Client: The target is a DUF7344 domain-containing protein from Halobacteria: MTEIRGKIDGQHGPPLDDFFEAMADRHRRHVLYYFREHDEDVASTADLVSFLLEHDSDRPERETVATRLHHVTLPKLADCGLLEYDPRSETVRYRDDHRFEDCIDHSAWTEFQST

The starting binder, a nanobody, is: QVQLQESGGGLVQPGGSLRLSCAASGTTRPLKLLGWYRQAPGKERELVASISRSGIANYAESVEGRFTISRDNVKNTLYLQMNSLKPEDTAMYYCRDVYGSSWGQGTQVTVSS

The two are predicted to dock like this:
Amino acid sequence: MTEIRGKIDGQHGPPLDDFFEAMADRHRRHVLYYFREHDEDVASTADLVSFLLEHDSDRPERETVATRLHHVTLPKLADCGLLEYDPRSETVRYRDDHRFEDCIDHSAWTEFQST
Amino acid sequence: QVQLQESGGGLVQPGGSLRLSCAASGTTRPLKLLGWYRQAPGKERELVASISRSGIANYAESVEGRFTISRDNVKNTLYLQMNSLKPEDTAMYYCRDVYGSSWGQGTQVTVSS
């Protein structure tokens, strides 16, 4: 067999299992919805907190949402390979992956039944 | 910002049909998940149908089998074919990018005997 030299760049997106694991949490889903609405792949954590607060009927404190985003939500999304999170700059870079667009949109259908 | 304009509403008898249209203009973004909403007087707006960019449609239980959503990605136009209309379908109908935040004027559908 002839050796085939590297296609070893970042052309592989997250495994399907990691994507569905990411989707199993309301806050992680809403971060994905944020990036579906906005053209930019980069967001501040402050913008994400504002978006999460807008869509949370329990009306949590801003600080509570921000703390969870920082310690739980964004690290898990990064571990799943869906985004890059820099806590020092409070910046998130979304890894757009067209394979998952329809699934995210269908999930949004379920979550946005009343507006 | 995307501007969406609804048309095609009117007065019909129960069992009748209407076809709504929604024309998009002013967009600098690809339209993604498009939807039809309706709002009866004194009620919340509800999402009754959506269609993804790839053509996957979803329907509220109250309209499934009677309404058909479609889109033309070249014209940036959204359609809603409404068949077997009932008085409870009477509402102002709006189209929107489901992820968006702005509303158009809507188009009135009135189903009355």
């Amino acid at each position: 067999m002839t050796e085939i030299r590297g296609k070893i760049d970042g052309q592989h997106g997250p495994p399907l299992d990691d994507f569905f694991e990411a989707m199993a949490d309301r806050h992680r889903r809403h971060v994905l919805y944020y990036f579906r609405e906005h053209d930019e792949d980069v967001a501040s954590t402050a913008d994400l907190v504002s978006f999460l607060l807008e869509h949370d009927s329990d009306r949590p404190e801003r600080e509570t949402v921000a703390t969870r985003l920082h310690h739980v939500t964004l690290p898990k999304l990064a571990d799943c390979g869906l985004l890059e999170y820099d806590p020092r700059s409070e910046t998130v870079r979304y890894r757009d992956d067209h394979r998952f667009e329809d699934c995210i949109d269908h999930s949004a259908w379920t979550e946005f039944q009343s507006t | 910002q995307v501007q969406l304009q609804e048309s095609g509403g009117g007065l019909v008898q129960p069992g009748g049909s209407l076809r709504l249209s929604c024309a998009a203009s002013g967009t600098t973004r690809p339209l993604k998940l498009l939807g039809w909403y309706r709002q009866a007087p004194g009620k919340e707006r509800e999402l009754v149908a959506s269609i993804s960019r790839s053509g996957i449609a979803n329907y509220a239980e109250s309209v499934e089998g009677r309404f058909t959503i479609s889109r033309d990605n070249v014209k940036n136009t959204l359609y809603l074919q409404m068949n077997s209309l009932k008085p409870e379908d009477t509402a102002m109908y709006y189209c929107r990018d489901v992820y968006g935040s702005s509303w158009g004027q809507g188009t009135q559908v009135t189903v009355s005997s």

Where do they meet?

Consultant: Numbering each chain sequentially, the site spans the target's helical residues Y33 to E37, F51 to H55 and D102 to F112, plus adjoining loops. The binder's CDR1 meets target R36, E37 and D39, CDR2 meets D102, H106 and W109, and CDR3 lies against both regions. All structures and binding outcomes here are predictions from modeled complexes, not measurements. Each variant is compared with the reference, the best design so far.

Client: How would the binder fare with R to F at position 29 and S to F at position 52?

Consultant: Likely far worse than the reference. In CDR1, R29 forms a salt bridge with target D39 and hydrogen-bonds to the backbone of E37, while S52 in CDR2 grazes target D102 and D105. The variant has no reliable pose. Phenylalanine plausibly suits neither acidic patch, though the two effects can't be separated.

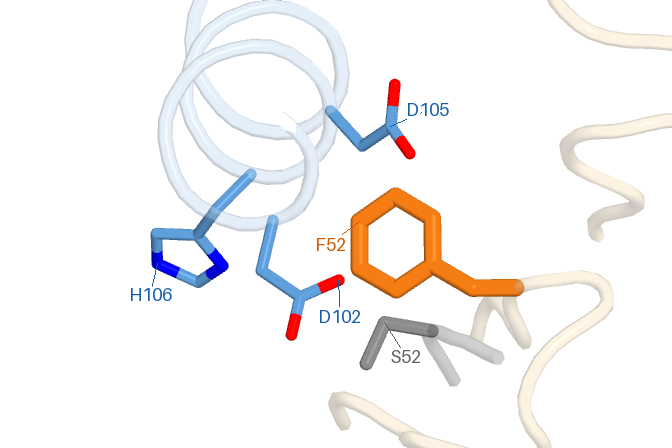
S to F at position 52 near target D102, D105 and H106, with the old side chain gray, the new one orange and target residues blue. Each close-up shows one of several predicted models, with close polar atoms joined by dashes; the text follows the consensus of the predictions, so the two can differ.

Client: Is Y to R at position 99 with S to R at position 101 a gain, a loss or neutral?

Consultant: A large predicted loss. In CDR3, Y99 packs against target Y33, R36, E37, D105, A108 and F112 and hydrogen-bonds to D105, whereas S101 only brushes E37. No dependable complex emerges. Arginine may fill the ring's place poorly despite the acids nearby, but either mutation could be responsible.

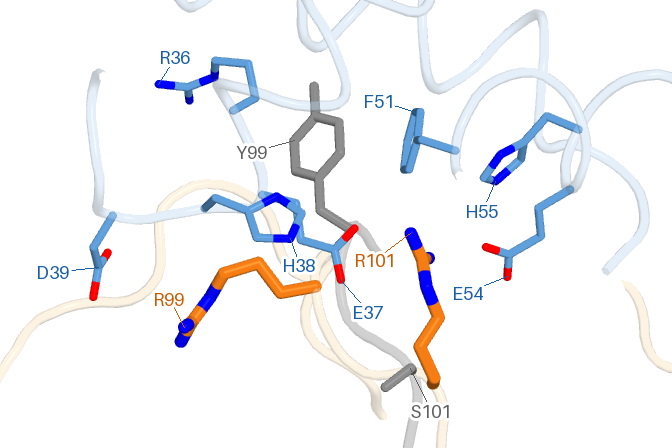
Y to R at position 99 and S to R at position 101, laid onto the earlier pose near target R36, E37, E54 and H55.

Client: What's the likely effect of L to P at position 33?

Consultant: Likely a loss in binding. This CDR1 leucine rests against target D105, and with proline the placement becomes uncertain. Proline is shorter and restricts the backbone, so it may distort the loop.

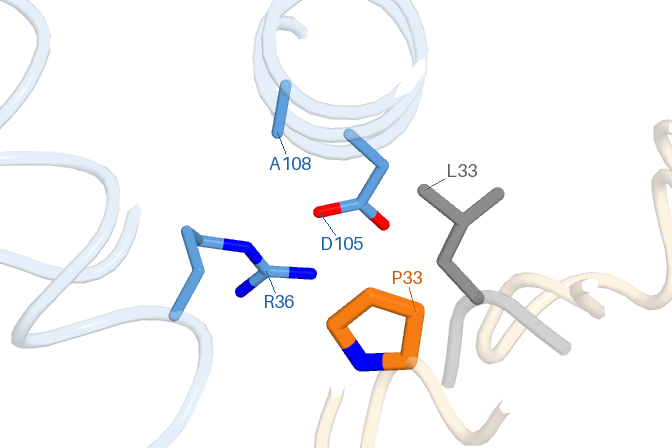
L to P at position 33, with target R36, D105 and A108.

Client: Is binding preserved with V to W at position 98?

Consultant: No, it's predicted to be sharply reduced. V98 in CDR3 packs against target F112, and the tryptophan variant finds no convincing pose. The large ring may simply not fit.

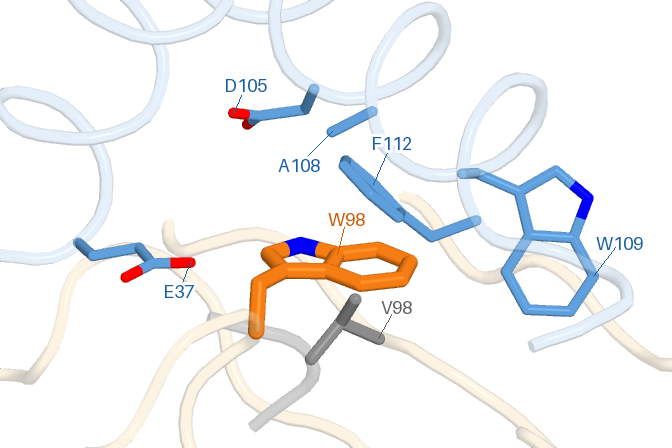
V to W at position 98, with target A108, W109 and F112.

Client: Does R to Y at position 96 with Y to K at position 99 improve binding?

Consultant: No, a large predicted regression, with no trustworthy pose. R96 in CDR3 only skims target T115, while lysine at 99 gives up the ring and its hydroxyl. That loss is a plausible cause, but position 96 may matter too.

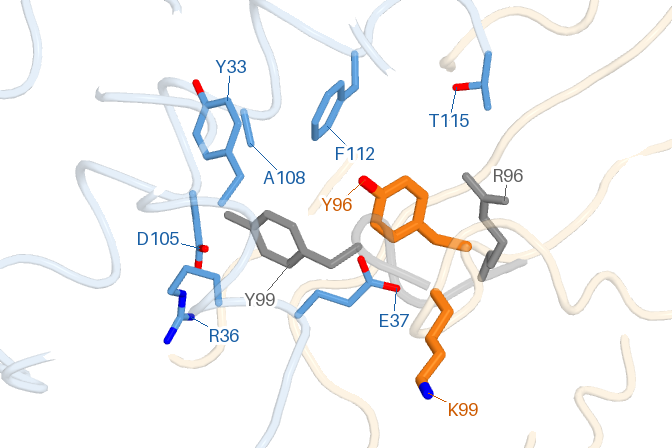
R to Y at position 96 and Y to K at position 99, laid onto the earlier pose near target Y33, D105, F112 and T115.

Client: What happens with S to F at position 50 and G to W at position 100?

Consultant: Binding probably deteriorates. S50 in CDR2 lies against target W109, and G100 in CDR3 is just within reach of target E37. The model can't place this variant with confidence, perhaps because two very small residues become bulky.

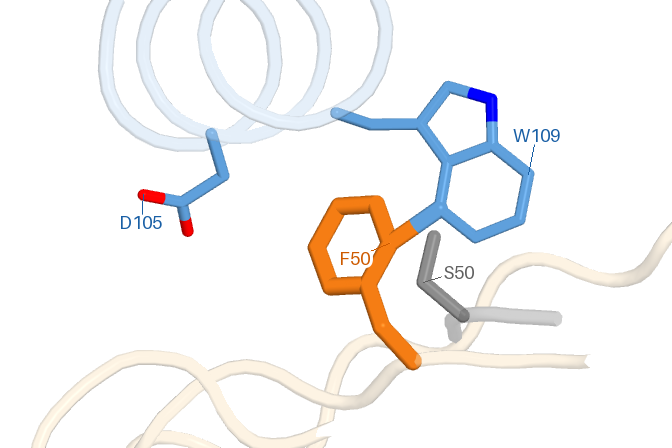
S to F at position 50, with target D105 and W109.

Client: How would G to D at position 100 fare alone?

Consultant: Likely worse than the reference, again without a settled pose. Aspartate could repel target E37, or the loop may need glycine's flexibility.

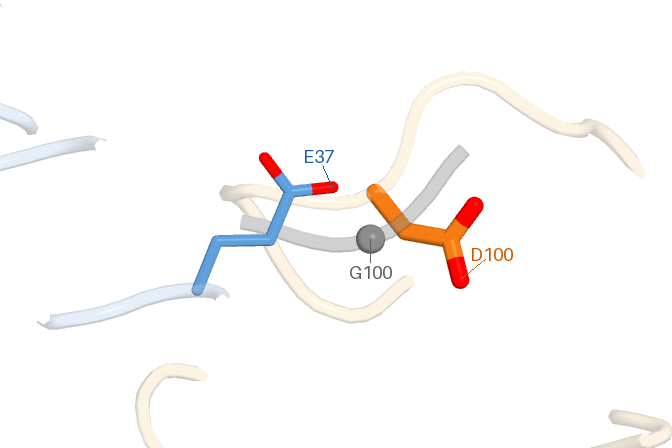
G to D at position 100, with target E37.

Client: How would you label K to E at position 32?

Consultant: A large predicted gain, making this the reference. In CDR1, K32 hydrogen-bonds to the backbone of target R36 but puts two positive charges together. Glutamate keeps the packing and forms a salt bridge with R36, so replacing repulsion with attraction probably explains the gain. The binder's framework Y37 also gains a hydrogen bond to the backbone of target F112, while Y99 trades packing on F112 for a bond to the backbone of target I104.

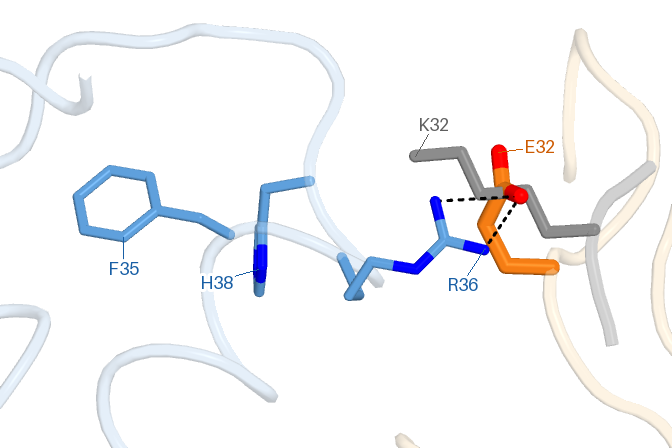
K to E at position 32, with target F35, R36 and H38.

Client: What's the likely effect of S to F at position 50 with N to V at position 58?

Consultant: Likely a loss in binding. F50 packs against target D105, H106 and W109. But in CDR2, N58 hydrogen-bonds to H106 and packs on W109, and valine hardly reaches either. Binder R29 also loses its bond to target E37's backbone. The added packing apparently doesn't compensate, though neither mutation is isolated.

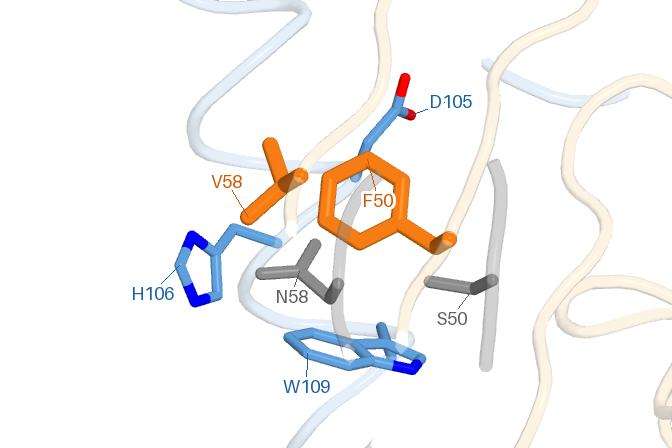
S to F at position 50 and N to V at position 58, with target D105, H106 and W109.

Client: Is binding preserved with G to S at position 100?

Consultant: No, it's predicted to fall. Serine, like glycine, only grazes target E37 and H55, but binder S101 loses a hydrogen bond to target E54. Since a small neutral residue also fares poorly, the loop's shape may depend on glycine.

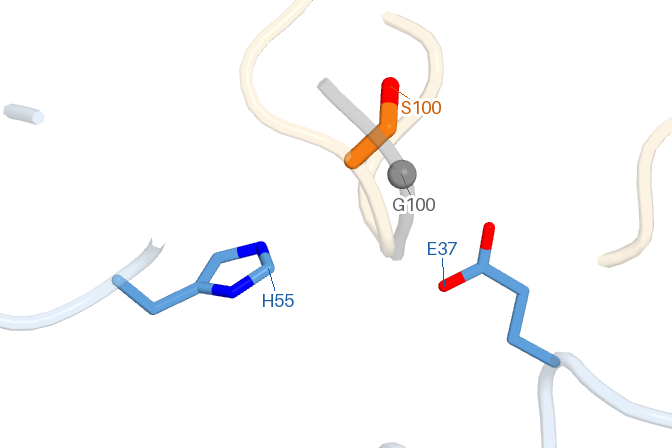
G to S at position 100, with target E37 and H55.

Client: Is Y to K at position 59 an improvement?

Consultant: No, a predicted regression. Both residues at this CDR2 position scarcely touch target W109, so the contacts don't explain it.

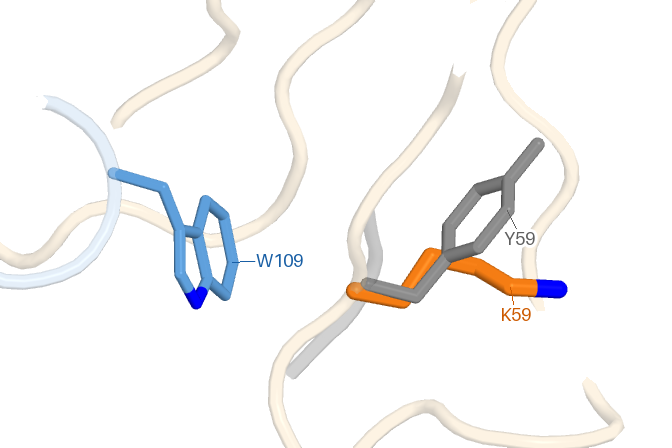
Y to K at position 59, with target W109.

Client: What happens with R to M at position 96?

Consultant: Binding probably deteriorates sharply. Arginine skims target T115, and methionine skims T115 and F112, but the whole pose shifts. Binder R29 loses its bond to target E37's backbone and its packing on D39, and binder Y37 loses its bond to target F112. R96 may help hold the binder in register despite its slight direct contact.

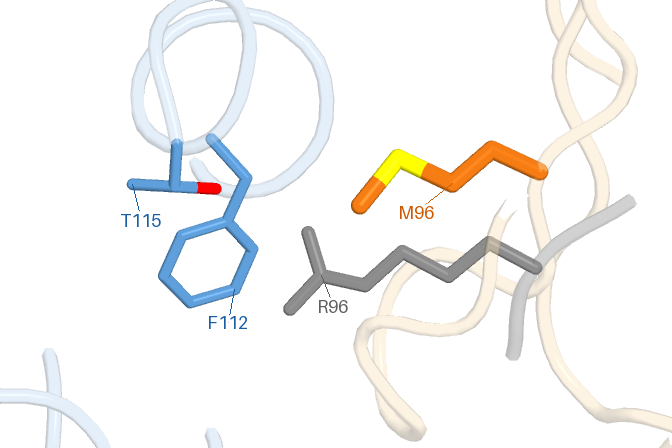
R to M at position 96, with target F112 and T115.

Client: How would E to N at position 32 with Y to L at position 99 fare?

Consultant: Likely far worse than the reference. N32 hydrogen-bonds to target R36 and D105 but can't form the salt bridge. L99 packs only on target E37 and F112, without tyrosine's broad contact or its bonds to H55, I104 and D105. Both losses could contribute.

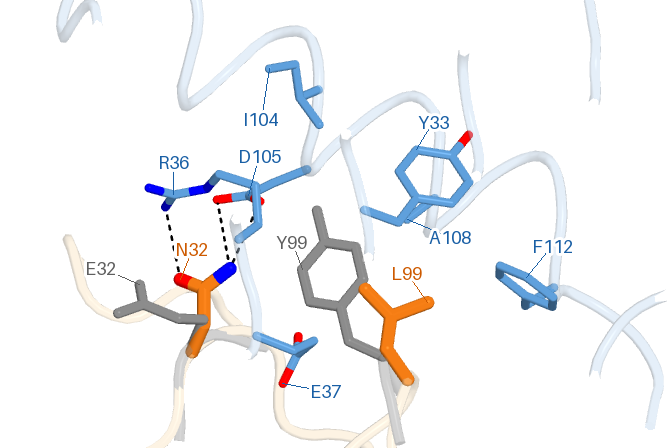
E to N at position 32 and Y to L at position 99, with target Y33, R36, E37, D105 and F112.

Client: Gain, loss or neutral for N to L at position 58?

Consultant: A large predicted loss. Leucine packs against target H106 and W109 but can't hydrogen-bond to H106. Elsewhere, binder L47 loses its backbone bond with target Q113, V98 leaves F112, and binder Y37 moves toward W109 and Q113. A hydrophobic residue here seems to unsettle the neighboring framework contacts.

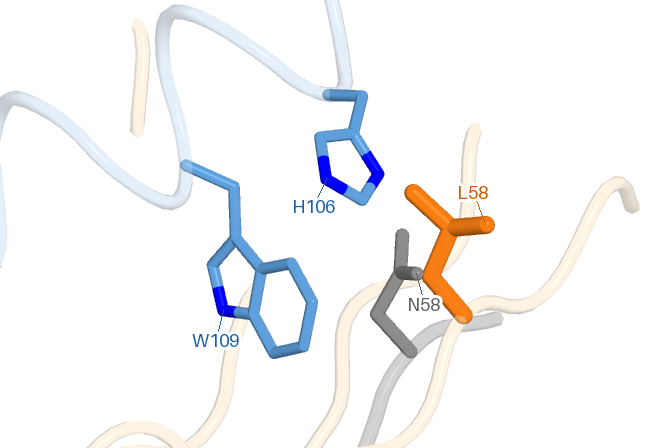
N to L at position 58, with target H106 and W109.

Client: What's the likely effect of P to R at position 30?

Consultant: Likely a gain in binding, so this becomes the reference. The CDR1 proline has no steady target contact, whereas arginine packs against target D39. Binder R29 gives up its salt bridge with D39, and Y99 loses some contact with target I104 and D105. A long positive side chain plausibly suits this acidic loop, and removing proline may also free the backbone.

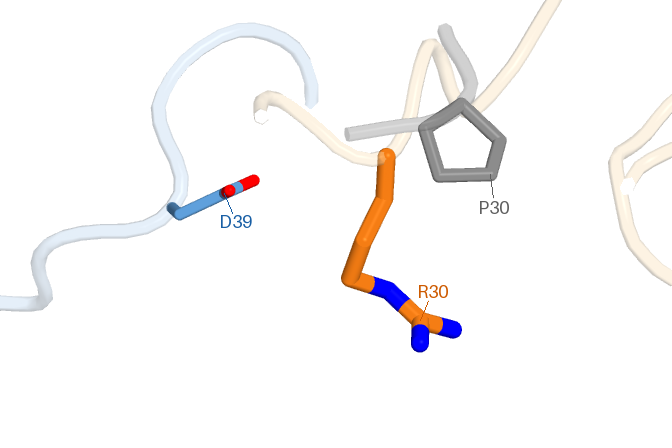
P to R at position 30, with target D39.

Client: Is binding preserved with T to G at position 28 and V to L at position 98?

Consultant: Preserved and improved, by prediction, and both mutations are carried forward. In CDR1, T28 only brushes target D39, while G28 forms a backbone-to-backbone hydrogen bond with it. Binder R29 gains packing on target E37 and H38 and a bond to H38. L98 has less contact with target F112 than valine, and binder N58 loses its bond to H106, so that bond appears dispensable. Glycine may let CDR1 settle closer, but neither mutation can be credited alone.

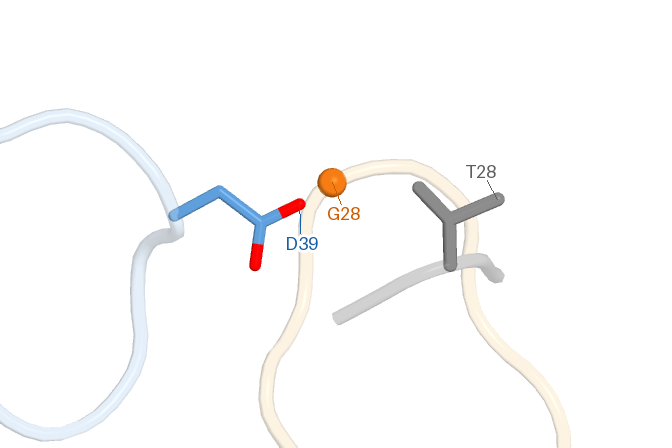
T to G at position 28 beside target D39, with the old binder laid onto the new pose.

Client: Which design is best overall?

Consultant: That last variant, which carries G28, R30, E32 and L98: QVQLQESGGGLVQPGGSLRLSCAASGTGRRLELLGWYRQAPGKERELVASISRSGIANYAESVEGRFTISRDNVKNTLYLQMNSLKPEDTAMYYCRDLYGSSWGQGTQVTVSS

It is predicted to bind far better than the start, with a confidently modeled interface.

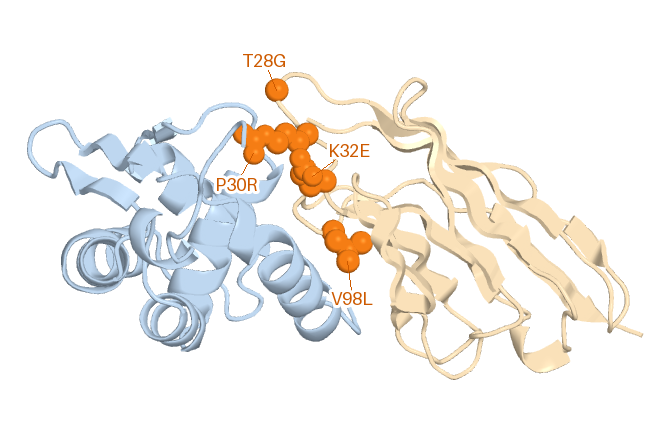
The whole final complex, with the target pale blue, the binder pale orange and the side chains that differ from the start as orange spheres.

Client: So what does this target want from a binder?

Consultant: The predictions favor a CDR1 with matching charges: glutamate at 32 against target R36, and arginines at 29 and 30, which in the final model form salt bridges with target E37 and D41 respectively. Glycine at 28 accompanies close backbone contact with target D39.

In CDR3 they favor tyrosine at 99 for broad packing and hydrogen bonding, although it is never replaced alone, along with arginine at 96, a moderate aliphatic residue at 98 and glycine at 100. Binder L47, S50 and N58 cover target W109, and binder L33 rests on target D105.

They disfavor lysine at 32 or 59, proline at 33, leucine at 58, methionine at 96, tryptophan at 98, and aspartate or serine at 100. Every variant that introduces an aromatic ring is predicted to bind worse, so matching charge looks more promising here than adding bulk.